# Nanobody recognition of a TraR/DksA zinc finger protein

The target was a TraR/DksA C4-type zinc finger protein from Thaumasiovibrio, or possibly one domain of it. Its site comprised helical segments and the loop between them, with leucines interspersed among acidic side chains.

Target sequence: MKIIAARQDALVERIEGEFAHKRQQLEHQLVRECEGTLSPKQFADTEELILLGQHSLNSHTRELALRVERLDAAMCARRIGMYGLCADCEETIPLYDLEIDPAEPRCFECRCKHLHNEMQW

Starting nanobody: QVQLVETGGGLVQAGGSLRLSCAASGRGASRTIMAWFRQAPGTEREFVALIGLAGYALYADSVKGRFVISRDNDKNMAYLQMNSLKSEDTAIYYCGAYPLSSRRSLFGEDGYAYWGQGTQVTVSS

Structure prediction before any mutation:
Amino acid sequence: MKIIAARQDALVERIEGEFAHKRQQLEHQLVRECEGTLSPKQFADTEELILLGQHSLNSHTRELALRVERLDAAMCARRIGMYGLCADCEETIPLYDLEIDPAEPRCFECRCKHLHNEMQW
Amino acid sequence: QVQLVETGGGLVQAGGSLRLSCAASGRGASRTIMAWFRQAPGTEREFVALIGLAGYALYADSVKGRFVISRDNDKNMAYLQMNSLKSEDTAIYYCGAYPLSSRRSLFGEDGYAYWGQGTQVTVSS
Repeated sequence: MKIIAARQDALVERIEGEFAHKRQQLEHQLVRECEGTLSPKQFADTEELILLGQHSLNSHTRELALRVERLDAAMCARRIGMYGLCADCEETIPLYDLEIDPAEPRCFECRCKHLHNEMQW
Repeated sequence: QVQLVETGGGLVQAGGSLRLSCAASGRGASRTIMAWFRQAPGTEREFVALIGLAGYALYADSVKGRFVISRDNDKNMAYLQMNSLKSEDTAIYYCGAYPLSSRRSLFGEDGYAYWGQGTQVTVSS
């Protein structure tokens, strides 16, 4: 089912709000990990921030980096007209799932495949 | 595309200090994470330290507290200050540059697209 424009705008607004907040949290975590040798303002490149956070020794910082990455990807999907479409198969993501997590990248079937692949060796 | 030149290697007594420099040039040099790796004979290159564009640094456990990595973005330079050197630090030290588009681990050599020629550090007892 296709998302109407007004509903999509509201979901994207939630993404943008969480992104700003979580990105700031991630910056503060990385600054803290460098014992104050950085200014939060110095992280101009979101790609660098995500990459460094994903390699942090702190599991909370790694989780923040993953969340920031997911939010950034959803914002990118909006810019290219793909928001609300599954990243794997391009089918519409159910509105119910997007109301729970507006940055959800996959439909139910592809989420099941993704979880199965993570569990295999 | 990115060219790296290490300098500052040499012979030093245990307990001493040495400062390595890495000059980066070429298109994209200012947009890379820079790292030092080292290689002793018969071993693989091992991660030593990295520094991001904003100055965020990570260190291998074996050098933490003794080595300090820094960078000067205006000059496209990275530095490795090595203090309290031990014989185990003897190796060829390589500067690597990691393009932000890479999808490989920062701690492994495979993600670093550009390397310098290496500089020998020898720590005598």

All structures and binding effects described here were computed from models, not measured. Numbering runs sequentially along each chain rather than following an antibody scheme. Every swap was made in the nanobody, and each mutant was built from and compared with the incumbent, the best design up to that point.

## CDR2 and the target's leucines

The first mutant combined R31H, Y56F, L100H and S105Q, and predicted affinity fell sharply. No reliable binding geometry emerged. In the starting nanobody, R31 had formed a salt bridge with target D45, and L100 had rested against target E47 and E48. Y56 had lain among target L30, C34, L38 and L52 while hydrogen-bonding to E33. Losing the charge or the hydroxyl could have mattered, but the effects could not be separated.

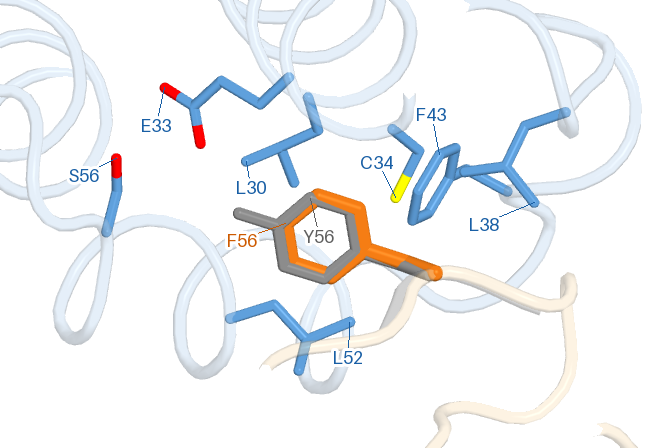
Y56F overlaid on the earlier pose near target L30, E33, C34 and L38, with the old side chain gray, the new one orange and target residues blue. Dashes in these pictures mark polar contacts in a single prediction; some don't hold up in repeat predictions, and the text doesn't count them.

With G52R alone, the modelled interface deteriorated severely, leaving no dependable placement. The glycine had only grazed target E48. Although arginine complements glutamate in charge, there was probably too little room for it.

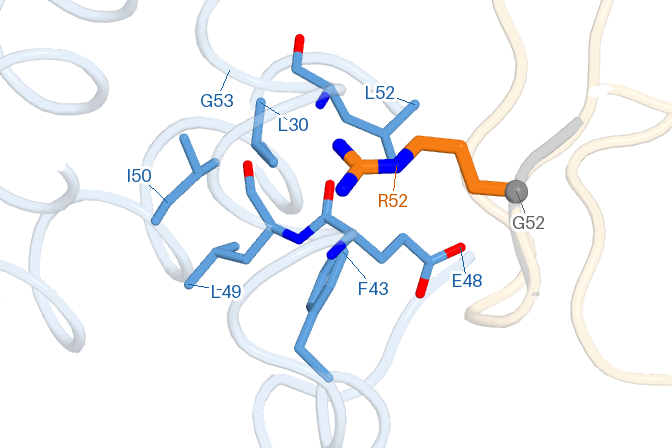
G52R overlaid on the earlier pose near target F43, E48 and L52.

G52L, Y56M and L100R together came out far behind in the prediction, with an uncertain binding mode. Leucine may have crowded position 52, while methionine gave up the aromatic ring that had met the target's leucines.

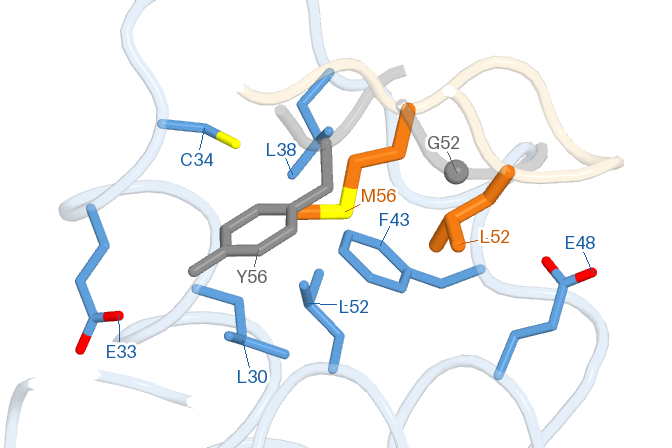
Y56M and G52L near target L30, C34, L38, E48 and L52.

Predicted affinity rose with G52A, L53V, L58W and G108S, and this mutant became the incumbent. A52 fitted against target E48 and L52, suggesting room for a methyl group. Where L58 had merely brushed target H55, W58 spread over target L30, C34 and L52. V53 preserved its predecessor's contacts with target E48, and S108 made no lasting contact.

Elsewhere, nanobody R31 added a salt bridge to target E47 and A54 a backbone hydrogen bond to target E48, although CDR3 lost some packing. Greater hydrophobic burial plausibly helped, but no swap was tested alone.

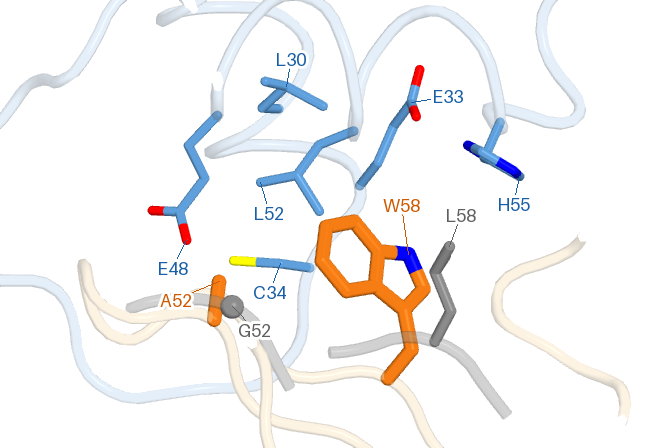
L58W and G52A near target L30, C34, E48, L52 and H55.

## The target loop and the CDR3 flank

A57G lowered predicted affinity. Both residues formed the same main-chain hydrogen bond with target E35, so the contacts did not explain the loss. Glycine may have made CDR2 too flexible.

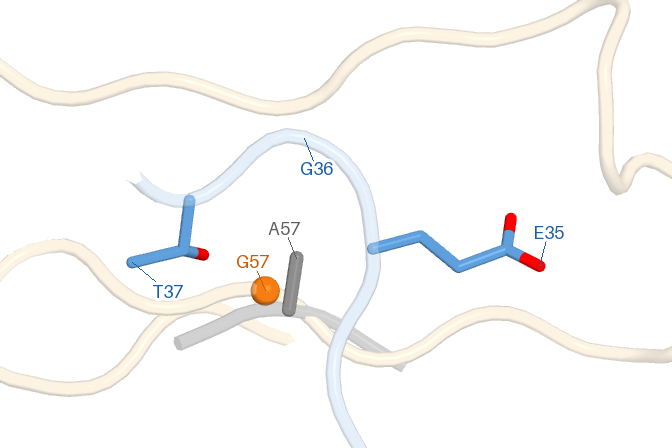
A57G beside target E35, G36 and T37.

For A52G, S101I and F107L, predicted affinity was much lower, and the complex could not be modelled with confidence. Reverting to glycine removed the methyl that had met target E48 and L52. The starting design had tolerated that glycine, however, so the other swaps may have contributed, even though S101 and F107 had only skimmed target E47 and H55, respectively.

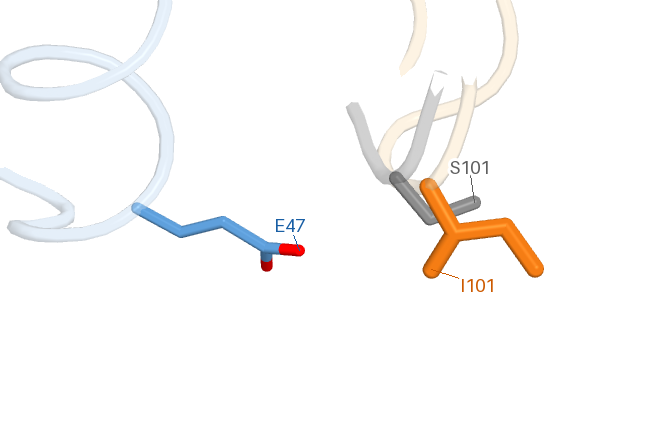
S101I overlaid on the earlier pose beside target E47.

The modelled interface deteriorated greatly with G55L, L100D, L106V and F107V, and no settled arrangement was found. Aspartate replaced a leucine lying against target E47 and E48, inviting charge repulsion. The valines shortened two side chains near target H55, while L55 added bulk beside the target loop at G36 to L38.

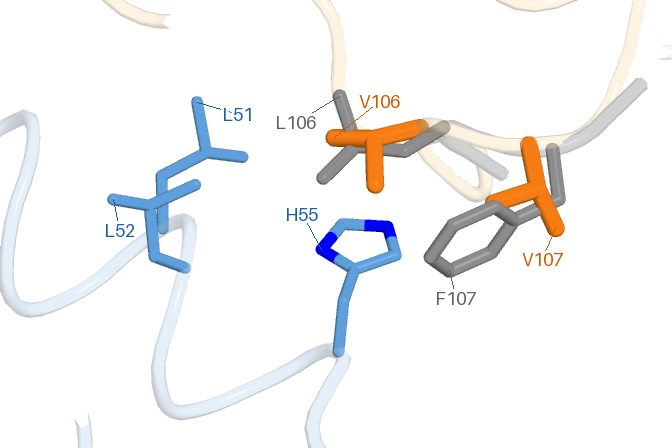
L106V and F107V overlaid on the earlier pose near target L51, L52 and H55.

A mutant carrying G55S, Y98G, R103I and L106Y finished far behind in the prediction. Its orientation was unresolved, but it had given up both the Y98 ring that covered target L51 and the R103 charge that paired with target E69. Either loss could have been costly.

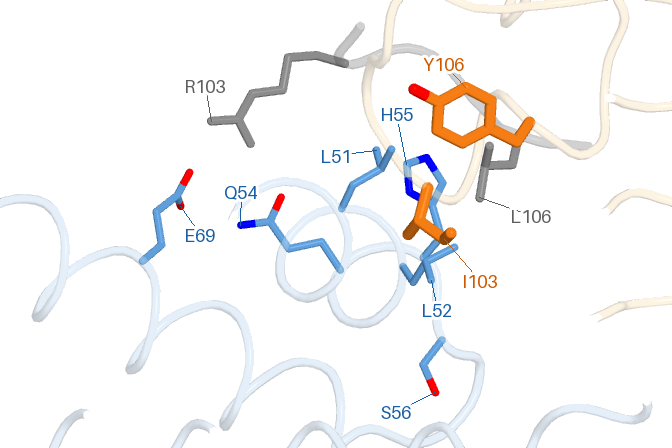
L106Y and R103I overlaid on the earlier pose near target L51, H55 and E69.

Predicted affinity fell with R31K, I33F, A57N and S105L. F33 extended its packing from target L51 to E48 and L52, and N57 added a hydrogen bond to the backbone of target G36, while position 105 still only grazed target H55. However, K31 bridged only target D45, where arginine had also reached E47, and nanobody V53 and W58 each lost some packing. The new contacts apparently did not compensate.

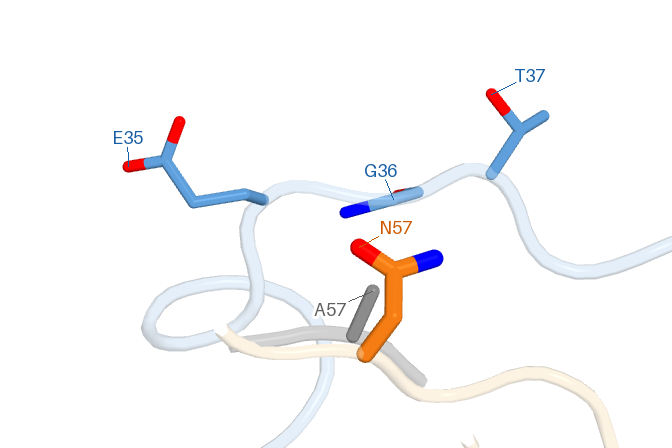
A57N beside target E35, G36 and T37.

Y59L came out ahead in the prediction and was carried forward. Leucine lay against target E35 just as tyrosine had, so the contacts left the gain unexplained. The aromatic ring was evidently dispensable.

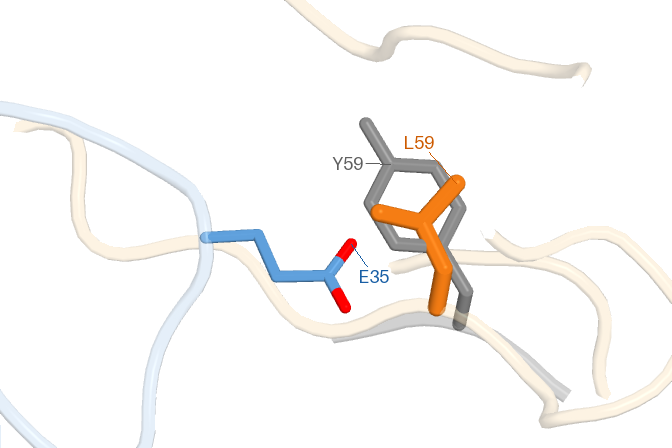
Y59L beside target E35.

## Around target E47 and E48

With A57G, Y98F, L100V and S101K, predicted affinity was lower. F98 still covered target L51, and K101 leaned on target E47, but the shorter V100 no longer reached target E48. Nanobody R31 also lost its bridge to target E47, while W58 shifted its packing and L59 gained a backbone hydrogen bond to target E35. Because A57G had been unfavorable alone, the CDR3 swaps were not necessarily responsible.

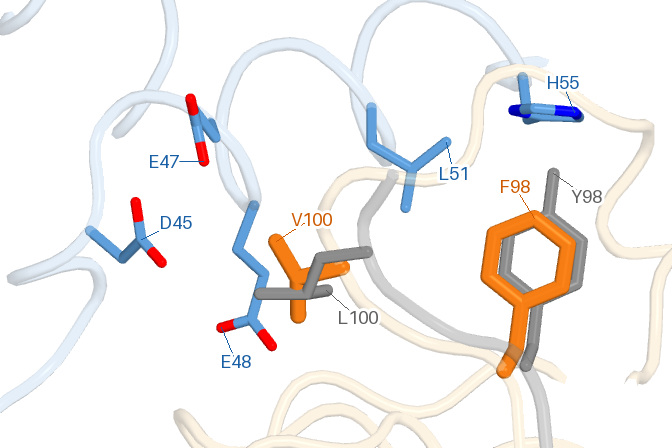
L100V and Y98F near target E47, E48 and L51.

V53K, A54Y, G55T and F107Q sent predicted affinity steeply down, and no trustworthy complex resulted. Three consecutive CDR2 residues had grown, two of them where the nanobody backbone hydrogen-bonded to target E48. Crowding of this close approach was a plausible cause.

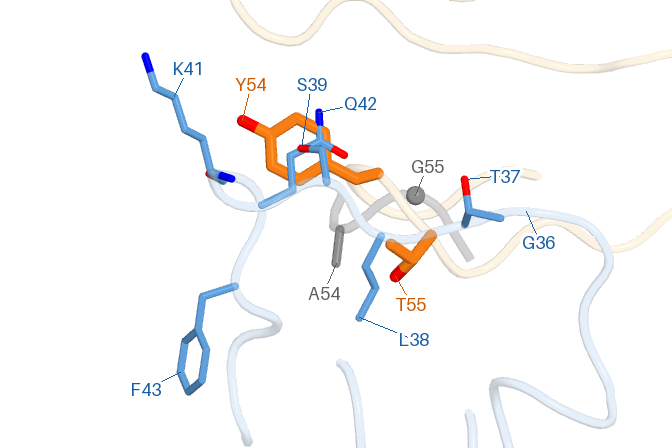
A54Y and G55T overlaid on the earlier pose near target G36, L38, Q42 and F43.

The combination of A52D, L59I and S105V fell far behind in the prediction and could not be positioned reliably. Aspartate put a negative charge where alanine had touched target E48 and L52. Repulsion and burial of that charge seemed likelier causes than the conservative swap beside target E35.

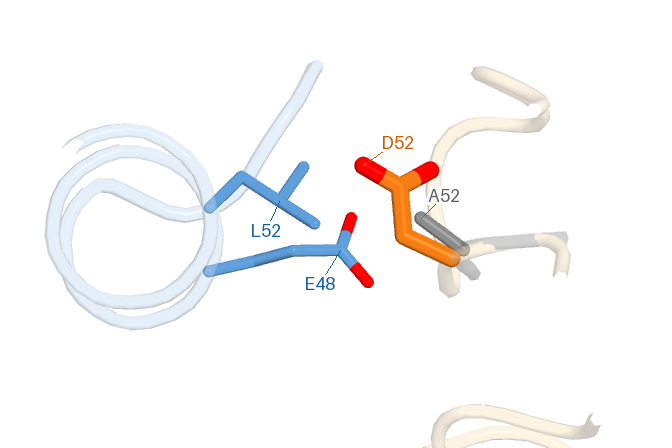
A52D overlaid on the earlier pose near target E48 and L52.

Predicted affinity was also far lower for I33T, A54Y, Y98D and L106M, whose binding geometry remained uncertain. Two side chains that had covered target L51, I33 and Y98, became smaller and more polar. Tyrosine again occupied position 54, where alanine had sat close to target A44, so poor burial and crowding may both have contributed.

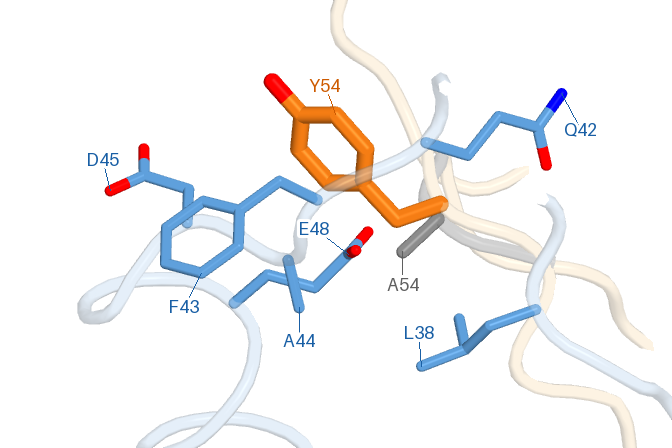
A54Y overlaid on the earlier pose near target Q42, F43, A44 and E48.

## Target E48 and H55

The modelled interface improved with T32V, A54S and F107Y, making this mutant the incumbent. S54 kept the backbone hydrogen bond to target E48, added another to target Q42, bonded to E48 through its hydroxyl and nestled against target F43. Y107 lay against target H55 and hydrogen-bonded to its backbone, where phenylalanine had made only glancing contact. Position 32 stayed clear of the target, and some CDR2 packing was redistributed. The two new hydroxyls offered a plausible explanation, though neither was tested separately.

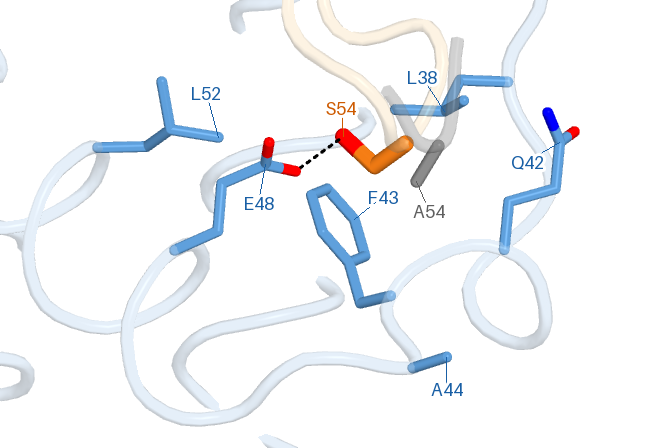
A54S near target Q42, F43, A44 and E48.

After V53M, S102P and S105G, predicted affinity fell markedly. M53 kept the backbone bond to target E48 and gained packing against target D45 and E48. However, P102 lost serine's faint contact with target L51, and nanobody Y107 lost its hydrogen bond to target H55. Proline and glycine may have reshaped CDR3, although G105 still brushed that histidine.

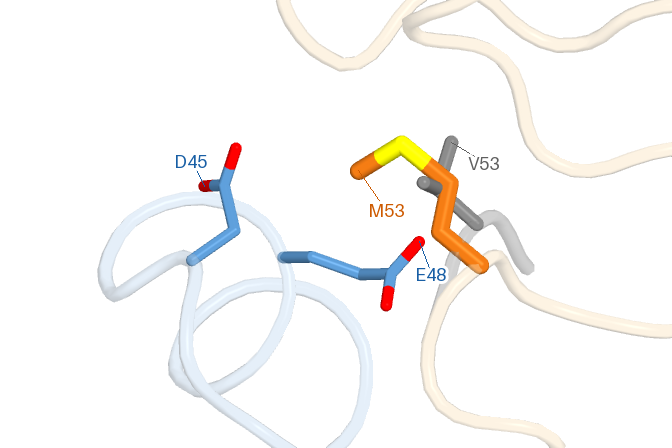
V53M beside target D45 and E48.

## The interface as a whole

The best design was the mutant that introduced T32V, A54S and F107Y, and it also retained G52A, L53V, L58W, G108S and Y59L. Its predicted affinity was far higher than that of the starting nanobody, and its interface was modelled with confidence.

Final nanobody: QVQLVETGGGLVQAGGSLRLSCAASGRGASRVIMAWFRQAPGTEREFVALIAVSGYAWLADSVKGRFVISRDNDKNMAYLQMNSLKSEDTAIYYCGAYPLSSRRSLYSEDGYAYWGQGTQVTVSS

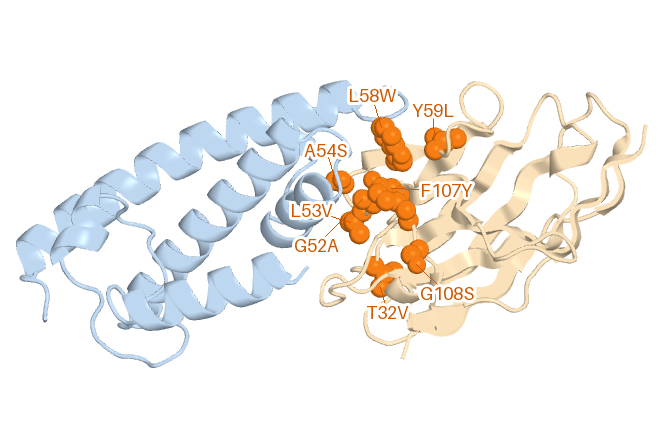
The final complex, with the target pale blue, the nanobody pale orange and side chains that differ from the start as orange spheres.

The predictions favored a closely fitted CDR2. Small side chains, A52 and S54, suited the surface around target E48, which also took hydrogen bonds from the backbone of nanobody residues 53 and 54. The large aromatics Y56 and W58 lay alongside, with Y56 covering the target's hydrophobic patch at L30, C34, L38, F43 and L52. Beside target E35, alanine was preferred to glycine at position 57, and leucine to tyrosine at 59.

Around this core, the favored design paired nanobody R31 with target D45 and E47, and placed Y98 over target L51 and L100 against target E47 and E48. Nanobody L106 and Y107 held target H55 through packing and hydrogen bonds.

The clearest things to avoid were arginine at position 52 and glycine at 57, each unfavorable alone in the prediction. Combined swaps gave weaker evidence against other bulky residues at 52, 54 or 55, acidic residues facing the target's glutamates, and loss of hydrophobic cover over target L51.